User: The target is a GIY-YIG domain-containing protein from a Dehalococcoidia bacterium, possibly just one domain of it: MAETPTISWAGTSGEKYLYWIYAIGTSFKAEPGNYIFAKETKPNTWAPVYIGQTGNLSERLNNHDEMPCIKRNGGTHIHAHINNAGETTRLAEERDLVSKWSPPCNG

The starting binder is a nanobody: QVQLVESGGGLVQAGGSLKVSCAASGRSISNDIVAWFRQAPGKEREFVSGITSGGSTAYADSVKGRFTISRDNTKNTVSLQMDSLKPEDTAVYYCAAVEPDDGTTLTRNSYEYWGQGTQVTVSS

Modelled complex:
Amino acid sequence: MAETPTISWAGTSGEKYLYWIYAIGTSFKAEPGNYIFAKETKPNTWAPVYIGQTGNLSERLNNHDEMPCIKRNGGTHIHAHINNAGETTRLAEERDLVSKWSPPCNG
Amino acid sequence: QVQLVESGGGLVQAGGSLKVSCAASGRSISNDIVAWFRQAPGKEREFVSGITSGGSTAYADSVKGRFTISRDNTKNTVSLQMDSLKPEDTAVYYCAAVEPDDGTTLTRNSYEYWGQGTQVTVSS
């Protein structure tokens, strides 16, 4: 890959968050973070399918309980970033994004 | 007219530290993603680090744990603190900025504004 892919997602607040793009099935380190299961609606353009946060990306993303909904809605990738700013901050980011995007599997 | 100007490059011994800064004029970069890229002779320009308007950061694996990106919107600047420098970090460092479309992949072709670059040389 000649370029490392990132993506920006804005929430209802207008705050923009930077995520790395990974395929579903990627192994993650046991780090806290925010994540988005996403589908590519056309080349390089994405829609979120599920938005979440966790204290442990490795644990949460290994066996996500919404995976059946994610697959039904065409999710193929996980956008994620490590977030060591604490659970309150991770939850605020999640809520900000869910409010804006209303992903089909959040609910 | 929008200009990005890098400063703070120079020669440093391996294991040393250096801070490069990117100052913007002609527009506020407070709503932009700002990123540092670097280019060594004979190599492609590669992503080093990026920071969003809200302070969310990303780092290339090769610099993670050694480099820290920060922004100061009151000075309309973004900085990259580079610690534990290695000869492999020798490159011209460029800052770049864009107000991105949400949900669209960012590559180096996504960035609208570029600085002229600042040379960082790490001697062994």

How does it sit?

Reply: All structures and effects described here are computational predictions, evaluated at the interface rather than measured. Numbering runs sequentially along each chain, without an antibody scheme.

In CDR2, binder T52 and S56 hydrogen-bond to the backbone of the target strand at K16 and L18. Binder A58 rests on target L18 and W20, and framework F47 also meets W20. In CDR3, G103, T105 and L106 form backbone hydrogen bonds with target T6, S8, N44 and W46. Binder D102 and R108 make salt bridges to target K100 and E3, respectively.

User: With this as the template, the best design so far, what does the binder mutation T105->V do?

Reply: Predicted affinity falls. Threonine lies against target P5, I21 and N44 and hydrogen-bonds to N44 and W46. The variant has no reliable pose, but valine is similar in shape and lacks the hydroxyl, so the W46 bond may matter in this loop arrangement.

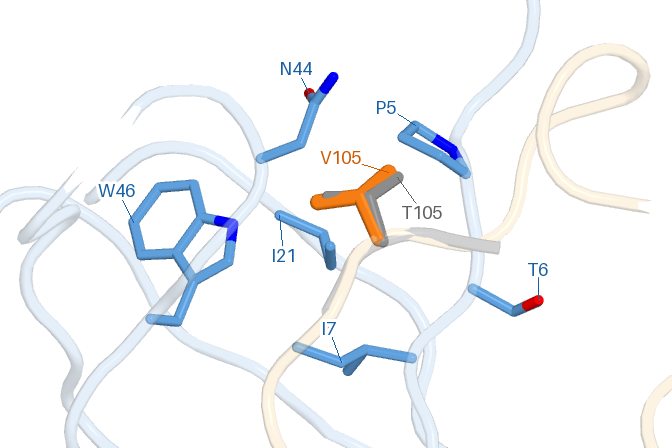
T105->V near target P5, I21, N44 and W46, with the old side chain gray, the new one orange and target residues blue. Here and below, any dashes link polar atoms that lie close in one sampled model; the text counts only contacts that most of the models share.

User: What about G103->V, in the same loop?

Reply: Predicted affinity falls sharply. Glycine bonds through its backbone to target S8 and W46, and with valine the binder cannot be placed confidently. A branched side chain may disturb that close approach when the rest of the loop is unchanged.

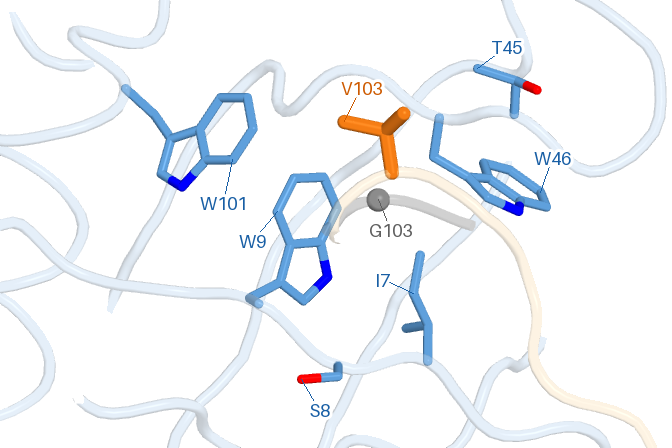
G103->V beside target S8, W9 and W46.

User: And S56->N in CDR2?

Reply: Predicted affinity rises. Serine bonds to the backbone of target L18, whereas asparagine bonds to E15 and the K16 backbone, still resting on Y17. The longer amide seems to suit this polar strand edge, even though binder A58 loses touch with target W20. This becomes the template.

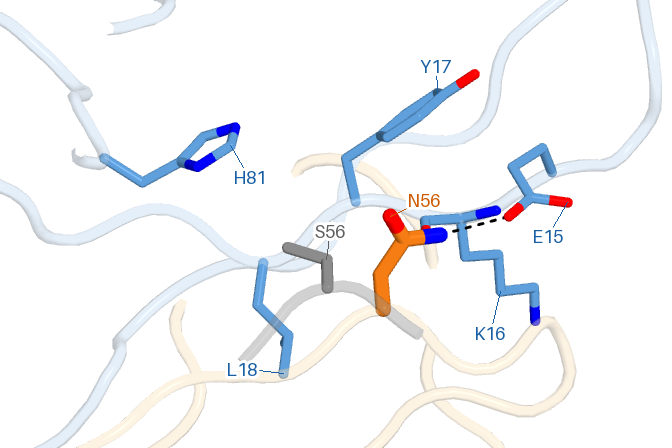
S56->N alongside target E15, K16, Y17 and L18.

User: How does T105->V fare with N56 present?

Reply: Predicted affinity drops steeply. Threonine still bonds to target N44 and W46 in this template, and valine again yields no dependable pose, consistent with a role for the hydroxyl here.

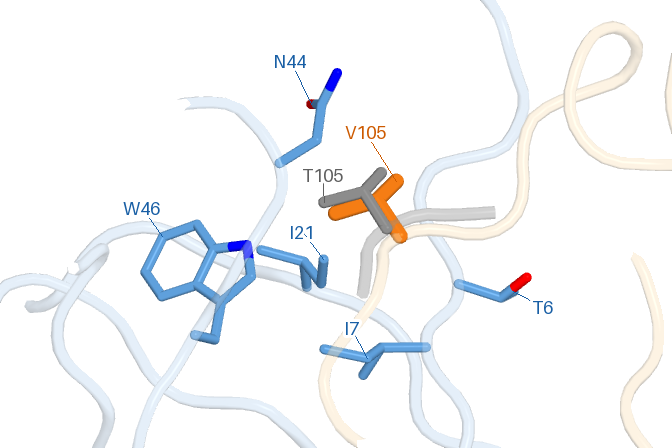
T105->V near target I7, N44 and W46.

User: What if CDR3 takes D102->E?

Reply: There is a large fall in predicted affinity. In this template, aspartate nestles against target A10 and W101. Glutamate keeps the charge but adds a methylene, and its pose is uncertain, suggesting that charge alone is not enough.

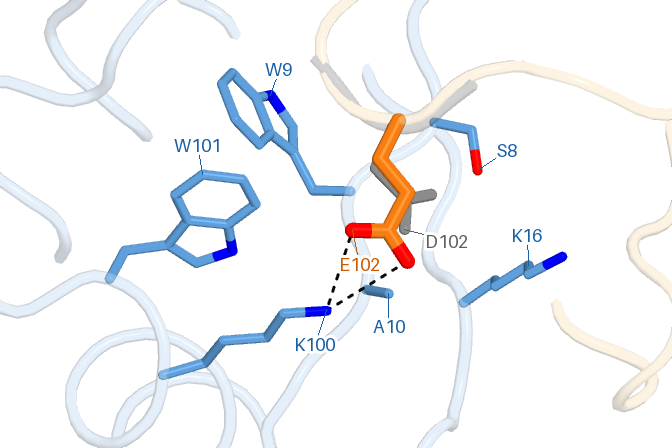
D102->E among target A10, K100 and W101.

User: And T52->L in CDR2?

Reply: Predicted affinity falls a long way. Threonine touches target K16 and L18 and bonds to the K16 backbone. Leucine is bulkier and has no hydroxyl to offer, either of which could explain why no convincing pose emerges.

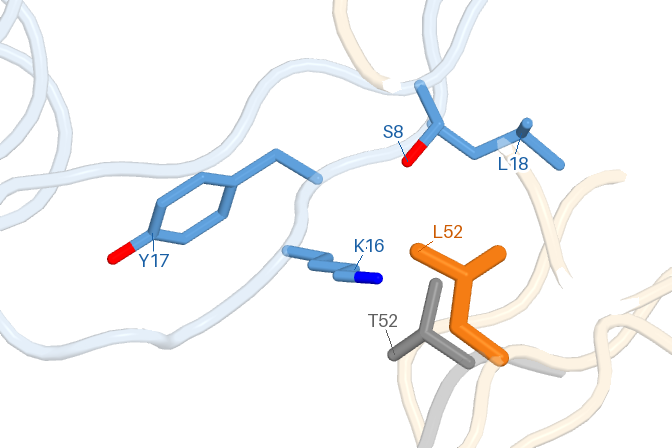
T52->L facing target K16, Y17 and L18.

User: What does D102->L do?

Reply: It sends predicted affinity far down. Leucine might seem suited to target A10 and W101, where aspartate sits, but the complex is no longer modelled reliably. Removing a negative charge near target K100 may contribute.

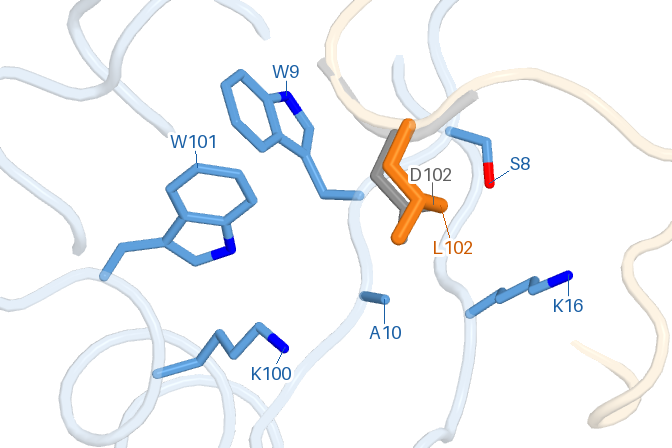
D102->L near target A10, K100 and W101.

User: Suppose a step combines I33->R, Y59->F and D102->G?

Reply: Predicted affinity falls heavily. In the template, I33 of CDR1 grazes target S8 and L18, Y59 of CDR2 brushes W20, and D102 leans on A10 and W101. The variant's placement is unresolved, and no single mutation can be blamed.

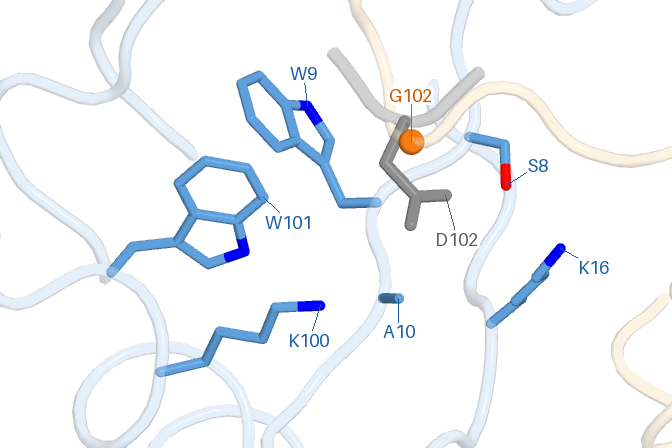
D102->G near target A10, K100 and W101, with the variant superimposed on the template's pose.

User: How about P100->K in the binder's CDR3?

Reply: Here predicted affinity falls markedly. Proline rests on target S8, and the lysine variant lacks a trustworthy pose. The ring may brace the loop, while lysine adds flexibility and a positive charge near target K16.

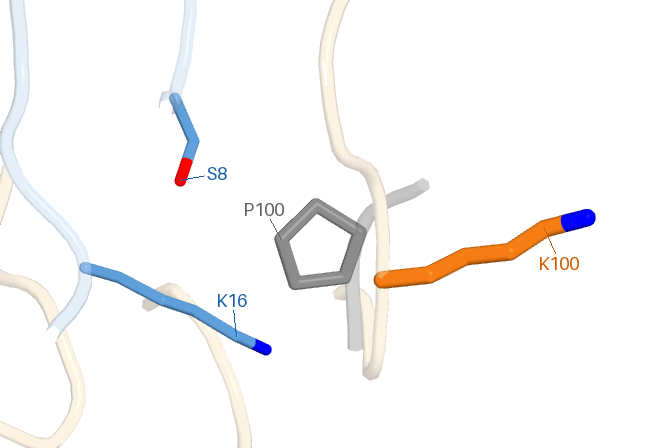
Binder P100->K beside target S8 and K16.

User: And G54->N, D102->I and T105->R together?

Reply: The combination brings a steep fall in predicted affinity. Binder G54 in CDR2 only skims target E15, but D102 meets A10 and W101, and T105 bonds to N44 and W46. With no clear pose for the variant, the effects cannot be separated.

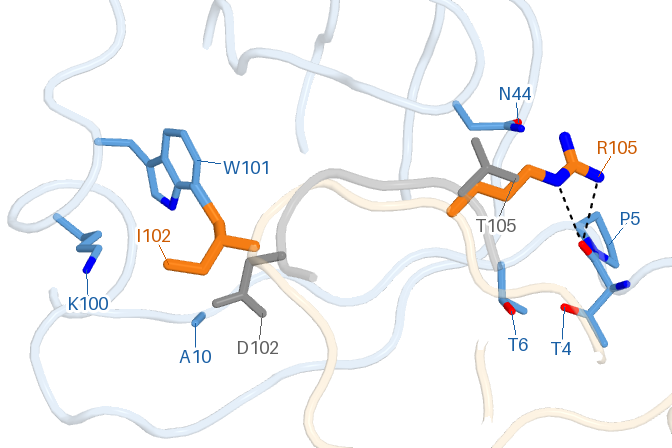
T105->R and D102->I, with target A10, N44, K100 and W101.

User: What happens with D102->R?

Reply: Predicted affinity falls by a wide margin, and the pose is again uncertain. Arginine puts a long, positive side chain where aspartate meets target A10 and W101, close to K100. Together with glutamate and leucine, this suggests the site prefers a residue both short and acidic.

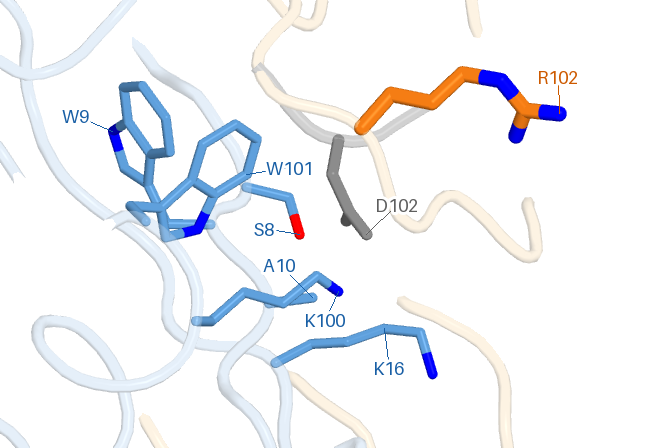
D102->R by target A10, K100 and W101.

User: What about combining A58->L, G103->T and T105->V?

Reply: Predicted affinity rises sharply, making this the template. Where alanine touched target P5 and L18, leucine covers T6, L18 and W20. T103 exchanges glycine's backbone bonds to target S8 and W46 for packing against W9 and W101. V105 gives up threonine's bonds to N44 and W46 and lies against I7 and N44.

Elsewhere, binder I33 settles on target L18, P100 meets K16, and D102 gains a backbone bond to A10, while binder L106 stops packing against T6 and I7.

The interface appears to resettle around more nonpolar contact. T105->V lowers predicted affinity alone, so its effect probably depends on its companions, and the credit belongs to the set.

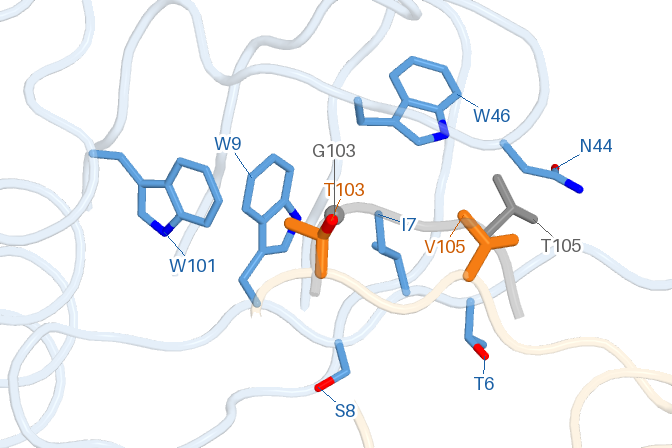
T105->V and G103->T among target I7, W9, N44 and W101.

User: From there, what do G54->R, N56->A and T57->I do in CDR2?

Reply: Predicted affinity falls substantially. Glycine hardly reached target E15, while R54 touches G14 and E15 and bonds to the S13 backbone. Binder R108 also gains packing and a backbone bond with target E3. However, A56 keeps only the Y17 contact, losing asparagine's bond to the K16 backbone, and I57 loses threonine's faint touch on L18. The missing bond may outweigh the additions, though it is not isolated.

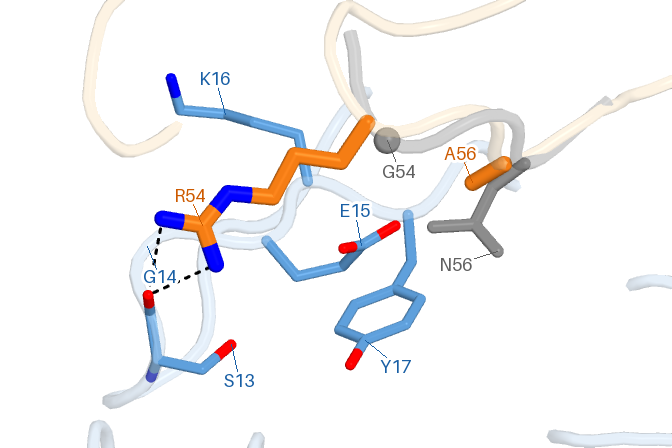
N56->A and G54->R along target S13, E15, K16 and Y17.

User: And G54->K, N56->V and T57->F?

Reply: These also make predicted affinity fall far. K54 rests on target E15 more fully than glycine, and F57 brushes L18 much as threonine does. V56 stays on Y17 but lacks the bond to the K16 backbone. Both CDR2 combinations lose that bond, but both also replace G54 and T57, so the cause stays open.

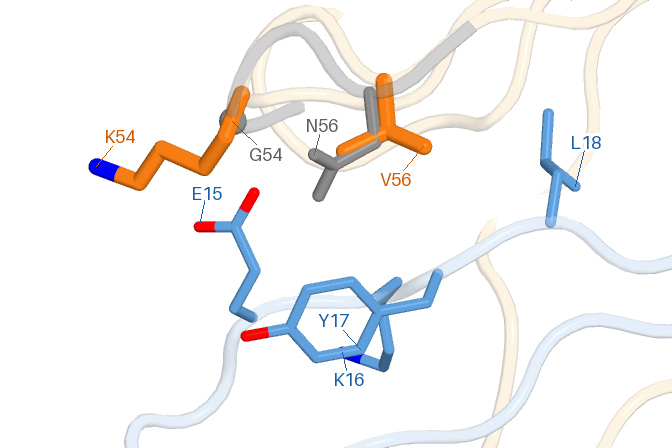
N56->V and G54->K next to target E15, K16 and Y17.

User: What does L58->F do?

Reply: Predicted affinity plunges. Leucine fits against target T6, L18 and W20, whereas phenylalanine gives no credible pose. Its larger, rigid ring may be the wrong shape for this hydrophobic patch.

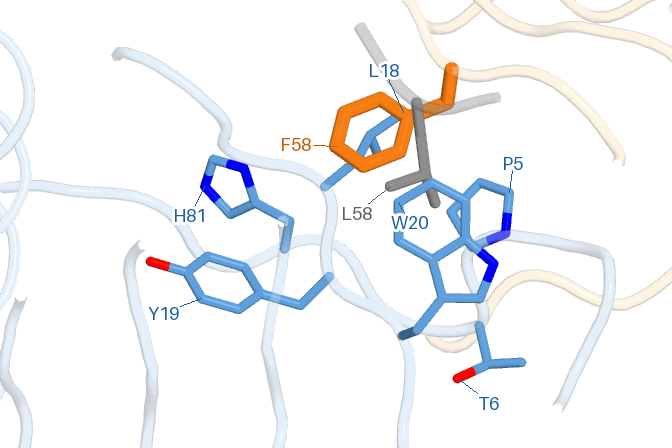
L58->F facing target T6, L18 and W20.

User: How about I33->T, T57->S and L58->R?

Reply: The fall in predicted affinity is large, and the binder's position becomes uncertain. I33 and L58 both press on target L18 in the template, while T57 just grazes it. Polar and charged replacements plausibly spoil this nonpolar cluster, though their shares are unknown.

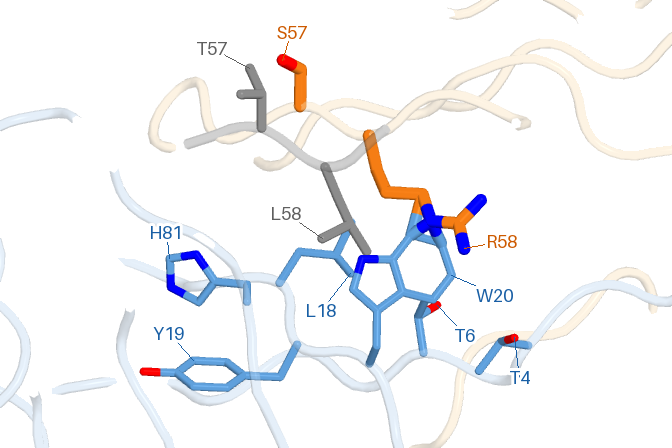
L58->R and T57->S near target T6, L18 and W20.

User: And I51->V in CDR2?

Reply: Predicted affinity is essentially unchanged, and the template stays. Both side chains make only glancing contact with target L18, so the extra carbon seems to matter little.

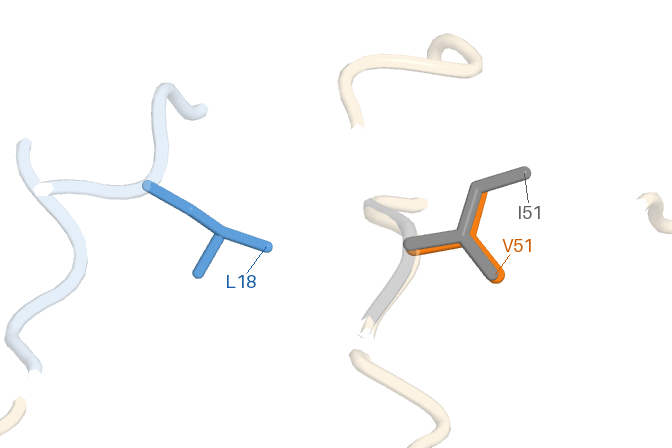
I51->V beside target L18.

User: Which design is best overall?

Reply: The one carrying S56->N, A58->L, G103->T and T105->V, with a confidently modelled interface and predicted affinity far above the start: QVQLVESGGGLVQAGGSLKVSCAASGRSISNDIVAWFRQAPGKEREFVSGITSGGNTLYADSVKGRFTISRDNTKNTVSLQMDSLKPEDTAVYYCAAVEPDDTTVLTRNSYEYWGQGTQVTVSS

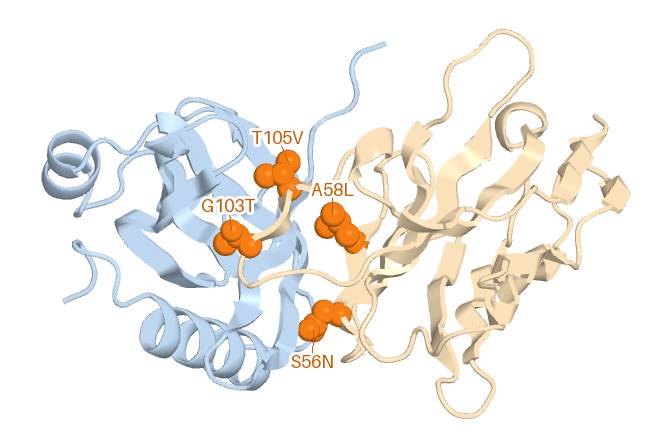
The whole final complex, with the target pale blue, the binder pale orange and side chains differing from the start as orange spheres.

User: So what does this target want from a binder?

Reply: The predictions favor nonpolar cover of target L18 and W20, supplied by binder I33, F47 and L58. Beside that patch, they favor compact polar side chains, T52 and N56, bonding to the target's K16 backbone.

In CDR3, they favor P100 and a short acid at 102, near target K100 and W101. Binder T103 against target W9 and W101, and V105 against I7 and N44, are favored as a set with L58. Binder D102, T104 and L106 make backbone bonds to target A10, S8 and T6, respectively, and R108 pairs with target E3.

The predictions argue against leucine at binder position 52, phenylalanine at 58, lysine at 100, replacing D102, or introducing valine alone at 103 or 105. Combinations that remove the N56 amide or make positions 33 and 58 polar are also disfavored.